# Replacements in a minibinder against an MmeI-like N-terminal domain-containing protein

The target is a bacterial MmeI-like N-terminal domain-containing protein.

Target sequence: MNAVEIESAISELALLPFDTAEFPFAFLAAFGSKDTALKRLRAGNNNASDVAGGVLLRNNIHIAVCEAGTVGETLQALRASPASTKAKAKFILATDGQTLEAEELISGETIACDYLDLPNHFGFLLPLAGISTIKEIKDTAVRRHATTCLRPGCWLDV

Starting binder sequence: PSYYEDNASEEDWQELIELLEFLKEEYRDSEEMRDFFDRLLRMARERRQFDAILRVTEKITAAYEARQAAAAQ

The predicted pose of the binder on its target:
Amino acid sequence: MNAVEIESAISELALLPFDTAEFPFAFLAAFGSKDTALKRLRAGNNNASDVAGGVLLRNNIHIAVCEAGTVGETLQALRASPASTKAKAKFILATDGQTLEAEELISGETIACDYLDLPNHFGFLLPLAGISTIKEIKDTAVRRHATTCLRPGCWLDV
Amino acid sequence: PSYYEDNASEEDWQELIELLEFLKEEYRDSEEMRDFFDRLLRMARERRQFDAILRVTEKITAAYEARQAAAAQ
């Protein structure tokens, strides 16, 4: 996946109704996780998370969906989590579907935003997809204008 | 900062907003759909994520129509 595809996928995710159960897997899919890895995580087979509502992808991210208003506490739990360290997570992320906080563990850099603003911060998370060069980002930042008809008659198929 | 550069013109954005307002009215009997189109309209007014708004609109209308078809069986 390139950066344009990732930004598009995360933008779609943020615009859809928040699904507490599916958010971690949709997030991982947006950053290029393969279907087979996601199926194993959903089944619980490879999920070594030690945090409530947590999904842990090795060498990648520890995500937790939490109760309303507990995002900051949940991020602290993810940061302190022995599972985060053991799995060599590069990022931690907590959300209650209204706000979101994330941290890159090596640098200590953090973001905090409204959930709907997640696409504004997708660049912070690009290392999850192995994208690290600014040139790769600029080369793939080509937008496409939709070829979809915008007229109402094209959308309503009665 | 956003790495997505939207090349949609102001005319395209106005057409998208009109489409979303039309769809909100067409689906007005569903509170879920009204709320959803209100979310999309907020993002369209910010002139962000043109293609994502289109794709999401396609997904949520298709899913709603599929639920209505199943309920009618």

All structures and binding outcomes here are a computer model's predictions, not measurements.

## Round 1: L19D+E26K

What does L19D+E26K, in the binder's first helix, do to the starting design?

Prediction: Binding is essentially unchanged in the model, so the start remains the parent, the best design so far. Binder Leu19 rests against target Leu150 and Trp155, whereas Asp19 keeps Leu150 and trades Trp155 for a salt bridge with target Arg151. Binder Lys26 gives up Glu26's contact with target Leu156. Gains and losses may cancel.

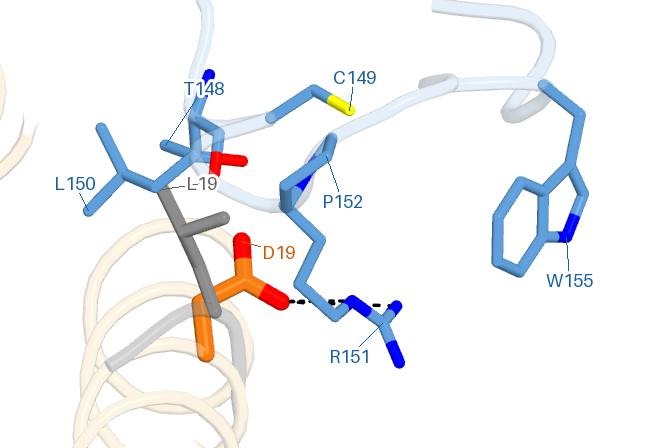
L19D is shown with the old side chain gray, the new one orange, and target residues, including Leu150, Arg151 and Trp155, blue. The close-ups each come from a single predicted structure, whose polar contacts are dashed; the text follows the consensus of the predictions, so the two can differ.

## Round 2: Y3F+E5R+E58A

How does Y3F+E5R+E58A fare, altering the binder's opening loop and third helix?

Prediction: It scores below the parent, which is kept. In the parent, binder Tyr3 lies against target Phe122 and Gly123, Glu5 grazes target Arg143, and Glu58 meets target Trp155. Alanine may be too short to reach that tryptophan, but the variant has no reliable pose to confirm this.

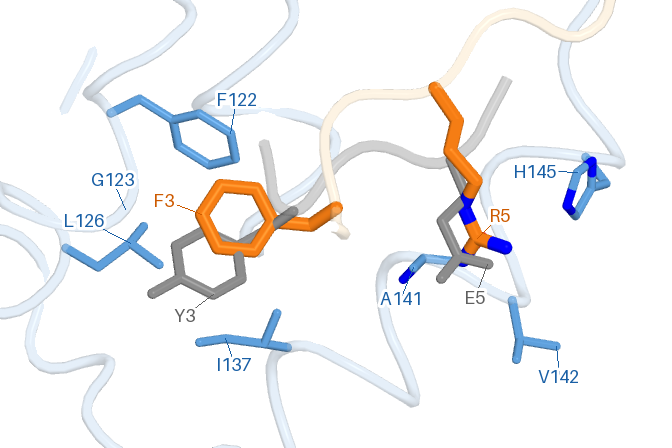
Y3F+E5R is shown with target Phe122, Gly123 and Ile137.

## Round 3: I53E+E58F

What follows from I53E+E58F, both in the third helix?

Prediction: The pair is predicted to weaken binding and is dropped. Binder Ile53 lightly touches target Leu15, and Glu58 leans on target Trp155. A charge near that leucine could be costly, as could a rigid ring beside the tryptophan. The model cannot place the variant confidently, so both ideas are conjecture.

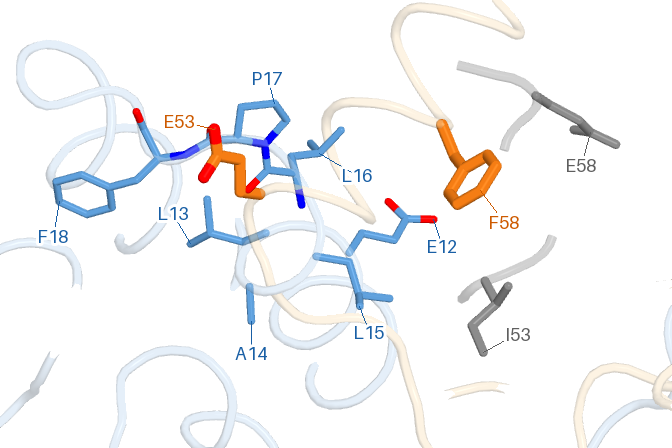
I53E+E58F is overlaid on the parent's pose, with target Glu12, Leu15 and Leu16.

## Round 4: P1Q+L19D

How does P1Q+L19D compare with the parent?

Prediction: Predicted binding is improved, and this becomes the parent. Binder Asp19 loses leucine's contact with target Trp155 but touches Cys149 and Leu150, hydrogen-bonds to the Leu150 backbone and forms a salt bridge with Arg151. At the binder's tip, Gln1 only brushes target Asn120, as proline did. The new polar bonds plausibly help, although L19D brings no net gain alongside E26K in round 1.

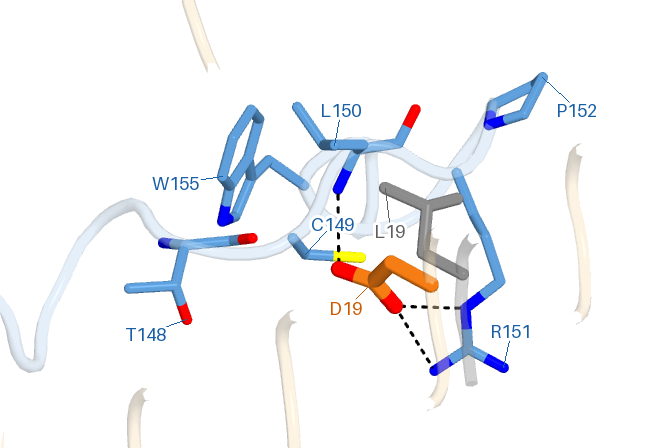
L19D appears with target Cys149, Leu150 and Arg151.

## Round 5: D12E+D19R+Q49Y

What happens with D12E+D19R+Q49Y?

Prediction: Modelled binding is greatly reduced, and the parent stays. Arginine at binder position 19 removes the acidic partner of target Arg151 and might repel it. Tyrosine displaces binder Gln49, a loop residue hydrogen-bonded to target Ser11, while binder Asp12 has only a glancing contact with target His145 to lose. Without a dependable pose, the cause remains open.

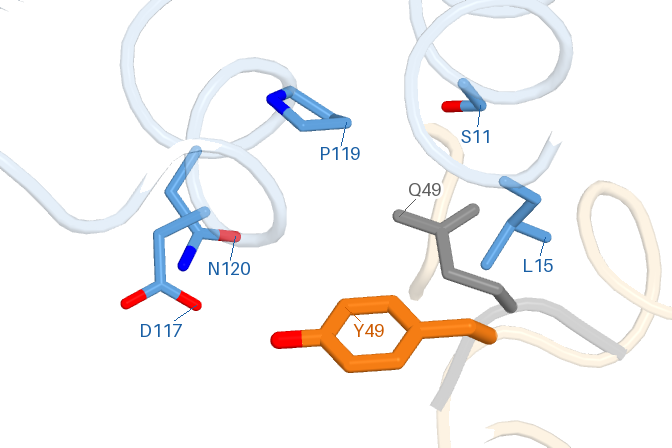
Q49Y is laid onto the parent's pose beside target Ser11, Leu15 and Pro119.

## Round 6: E5R+F50L

Does E5R+F50L change the picture?

Prediction: It comes out behind and is set aside. Neither binder Glu5 nor Phe50, at the start of the third helix, holds a steady target contact in the parent, and the variant's placement is uncertain. The contacts do not explain this result.

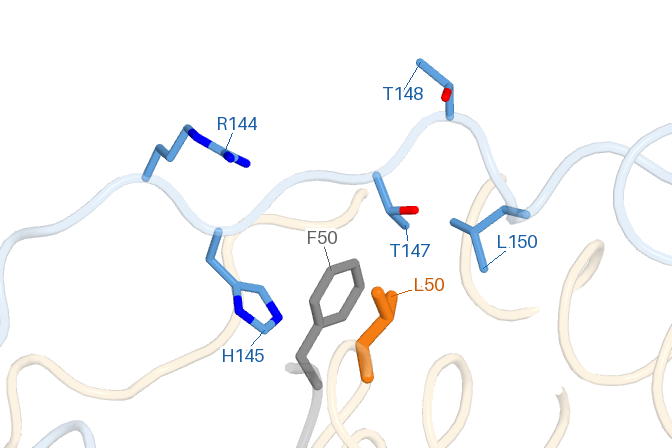
F50L is drawn with target Arg144, His145 and Leu150.

## Round 7: I60Q+T61I

What comes of I60Q+T61I, at neighboring positions in the third helix?

Prediction: The pair is predicted to strengthen binding and is carried forward. Binder Ile60 contacts target Leu16 and Pro17, while Gln60 keeps only Pro17. Binder position 61 has no lasting contact before or after. No added contact accounts for the gain, though a polar glutamine might suit a partly exposed site.

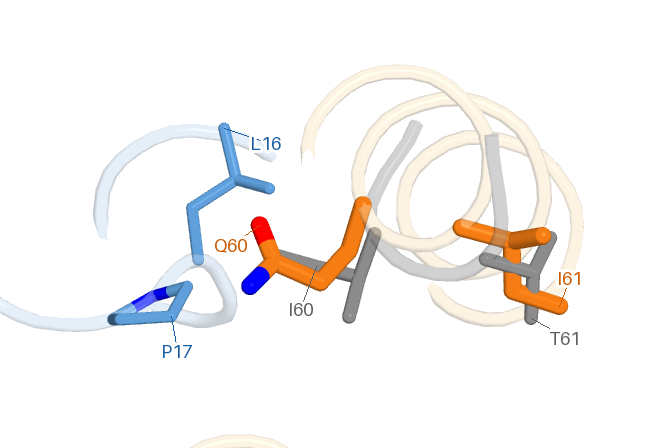
I60Q+T61I is shown with target Leu16 and Pro17.

## Round 8: E5R+F22Y+E26K

Where does E5R+F22Y+E26K stand against the parent?

Prediction: It scores above the parent and takes its place. Binder position 5 swaps a faint touch on target Arg143 for one on Val4. Binder Tyr22 loses Phe22's contact with target Arg151, and position 26 remains unengaged. The binder also shifts on the target, so the benefit may come from overall placement or added positive charge. These local contacts do not explain it.

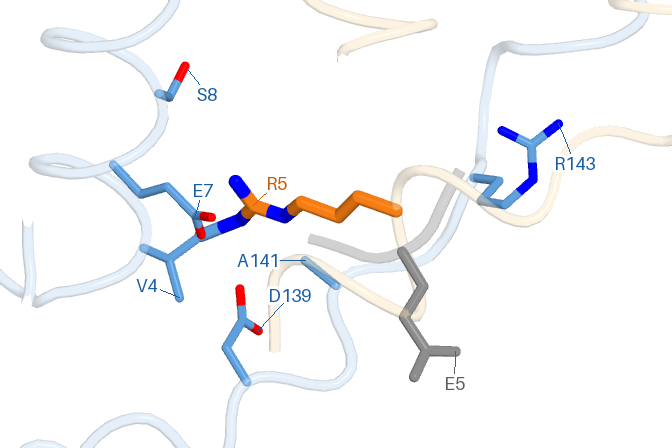
E5R appears with target Val4, Glu7 and Arg143.

## Round 9: A8E+R48K+F50A

What is the effect of A8E+R48K+F50A?

Prediction: Predicted binding is sharply reduced, so the parent is retained. Binder Arg48, in the loop before the third helix, forms a salt bridge with target Asp117. In the shifted complex, Lys48 instead rests on target Asn120, while binder Glu8 and Ala50 gain only marginal contact with target Leu150. Leaving Asp117 without that partner is one plausible cost.

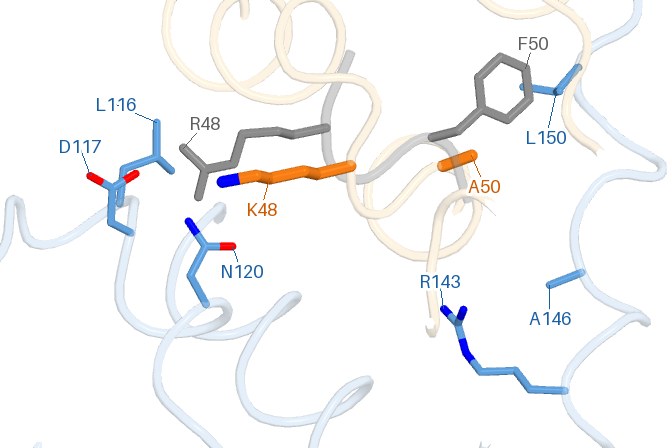
R48K+F50A is shown with target Asp117, Asn120 and Leu150.

## Round 10: D19R+F50Y+Q60N

How does the design respond to D19R+F50Y+Q60N?

Prediction: It scores far below the parent and is discarded. Binder Asp19 has no steady contact in this parent, whereas Arg19 reaches target Leu156 and hydrogen-bonds to its backbone as the pose moves. Binder position 50 remains unengaged, and Asn60 keeps Gln60's contact with target Pro17. The added bond may belong to a less favorable overall arrangement.

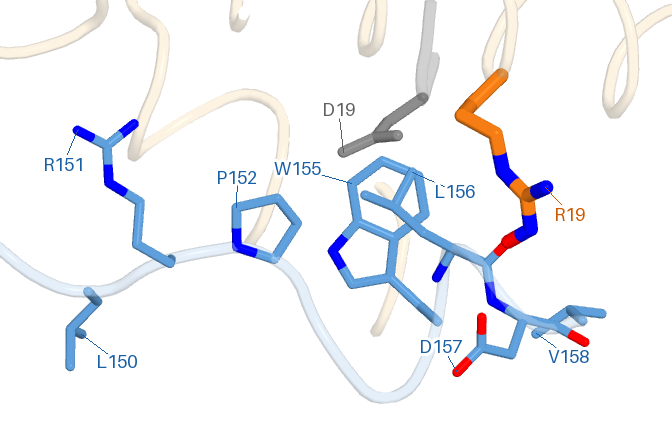
D19R is drawn with target Arg151, Trp155 and Leu156.

## Round 11: Q1P+D12E+D19F

What does Q1P+D12E+D19F bring?

Prediction: The set is predicted to impair binding and is not kept. None of these binder positions steadily contacts the target in the parent. In the altered pose, binder Phe19 settles against target Trp155 and Leu156, while Pro1 and Glu12 skim target Asn120 and Leu150, respectively. An aromatic ring suits that hydrophobic patch chemically, so the contacts leave the loss unexplained.

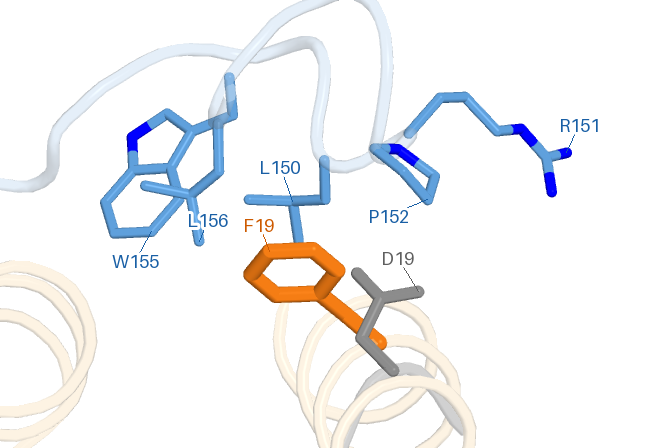
D19F appears beside target Trp155 and Leu156.

## Round 12: R5E+D19L+Q49H

How does R5E+D19L+Q49H, which restores two starting residues, perform?

Prediction: It comes out far behind, and the parent stands. With the binder repositioned, its Glu5 makes a backbone hydrogen bond to target Arg143, and its Leu19 regains target Leu150 and Trp155. Binder His49 preserves Gln49's hydrogen bond to target Ser11 and adds Pro119. As in rounds 10 and 11, replacing Asp19 might encourage a poorer pose, but no variant isolates it.

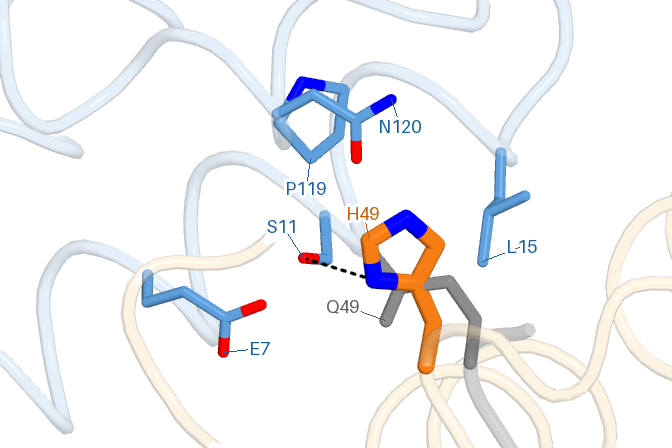
Q49H is shown with target Ser11, Leu15 and Pro119.

## Round 13: R5D+I61V

What results from R5D+I61V?

Prediction: Computed binding is reduced, and neither replacement is adopted. Binder Asp5 loses Arg5's slight touch on target Val4, while Val61 gains a contact with target Trp155 that Ile61 lacks. The pose changes, bringing binder Glu18 into a salt bridge with target Arg151. These contacts offer no clear reason for the decline.

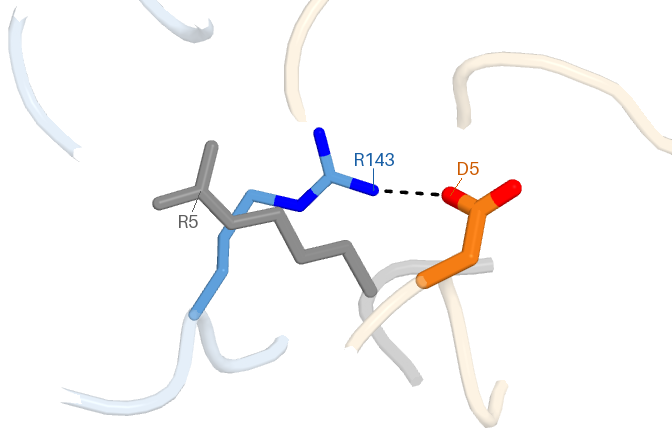
R5D is shown near target Arg143, with the old binder laid onto the new pose.

## Round 14: M43K+Q49L+F50Y

What about M43K+Q49L+F50Y, spanning the second helix to the third?

Prediction: The trio is predicted to improve binding and becomes the parent. Binder Met43 touches target Leu15, whereas Lys43 lies along target Leu116 and forms a salt bridge with Asp117. Binder Leu49 exchanges Gln49's hydrogen bond to target Ser11 for hydrophobic contact with Leu15 and Pro119. Binder Tyr50 just grazes target His145 and Ala146.

As the pose adjusts, binder Arg42 takes over from Arg48 in pairing with target Asp117, although binder Glu46 brings a like charge close. Leucine may cover the nonpolar surface that methionine leaves while lysine adds charge pairing, but their shares cannot be separated.

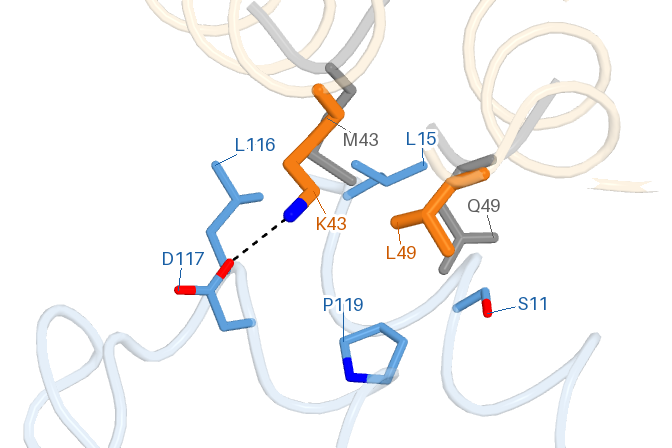
Q49L+M43K is drawn with target Leu15, Leu116, Asp117 and Pro119.

## Round 15: K26V+R39W

How does K26V+R39W compare?

Prediction: It is predicted to weaken binding severely, and the parent remains. Binder Arg39, in the second helix, hydrogen-bonds to the backbone of target Leu15 and rests on Leu116, while binder Lys26 scarcely reaches target Asp157. A bulky tryptophan probably cannot reproduce arginine's flexible reach, though no trustworthy pose is available to check.

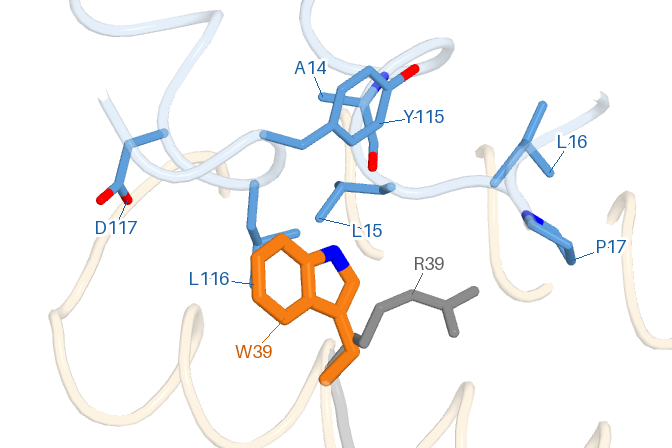
R39W is overlaid on the parent's pose near target Leu15 and Leu116.

## Round 16: D12Q+R39L+K43R

What does D12Q+R39L+K43R do?

Prediction: It scores far below the parent and is rejected. Binder Leu39 cannot make arginine's side-chain hydrogen bond and only brushes target Leu15. Binder Arg43 contacts target Leu15 and Leu116 without lysine's salt bridge, and Gln12 loses a faint touch on target His145. In the shifted pose, binder Arg42 also parts from target Asp114 and Asp117. Losing this polar network is a likely explanation.

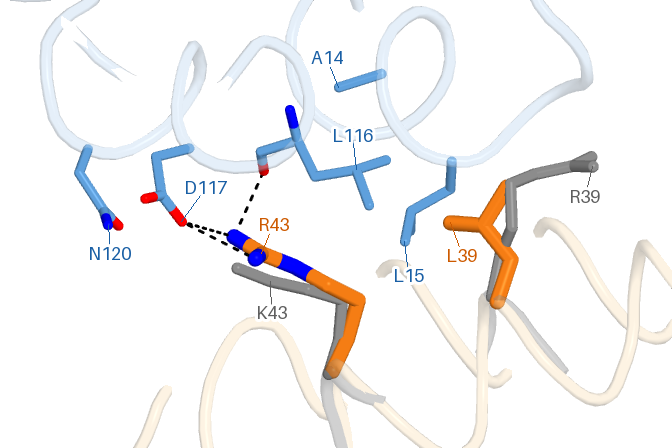
K43R+R39L is shown with target Leu15, Leu116 and Asp117, the old binder laid onto the new pose.

## The resulting design

The best design comes from round 14 and scores far above the start, with a confidently modelled interface. It carries P1Q+E5R+L19D+F22Y+E26K+M43K+Q49L+F50Y+I60Q+T61I.

Final binder sequence: QSYYRDNASEEDWQELIEDLEYLKEKYRDSEEMRDFFDRLLRKARERRLYDAILRVTEKQIAAYEARQAAAAQ

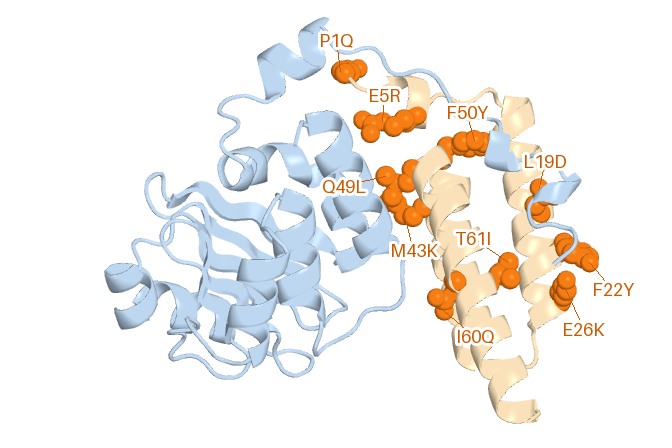
The whole final complex shows the target pale blue, the binder pale orange, and side chains that differ from the start as orange spheres.

## What this target wants from a binder

The predictions favor hydrophobic cover for target Leu15, supplied by binder Leu40, Leu49 and Val56. Beside it, they favor long, positive side chains on the second helix: Arg39 for the backbone of target Leu15, Arg42 for target Asp114 and Asp117, and Lys43 for target Asp117. Binder Lys59 pairs with target Glu12. At a second nonpolar patch, binder Leu23 and Thr57 meet target Trp155, and Leu54 meets target Leu150.

The predictions also favor keeping binder Asp19, even though it lies outside the final interface, since every variant replacing it comes out behind. They argue against hydrophobic replacements for binder Arg39 and against leaving target Asp117 without a positive partner. Because replacements always come in groups, these preferences are inferences, and extra contacts alone do not ensure better predicted binding when the whole binder moves.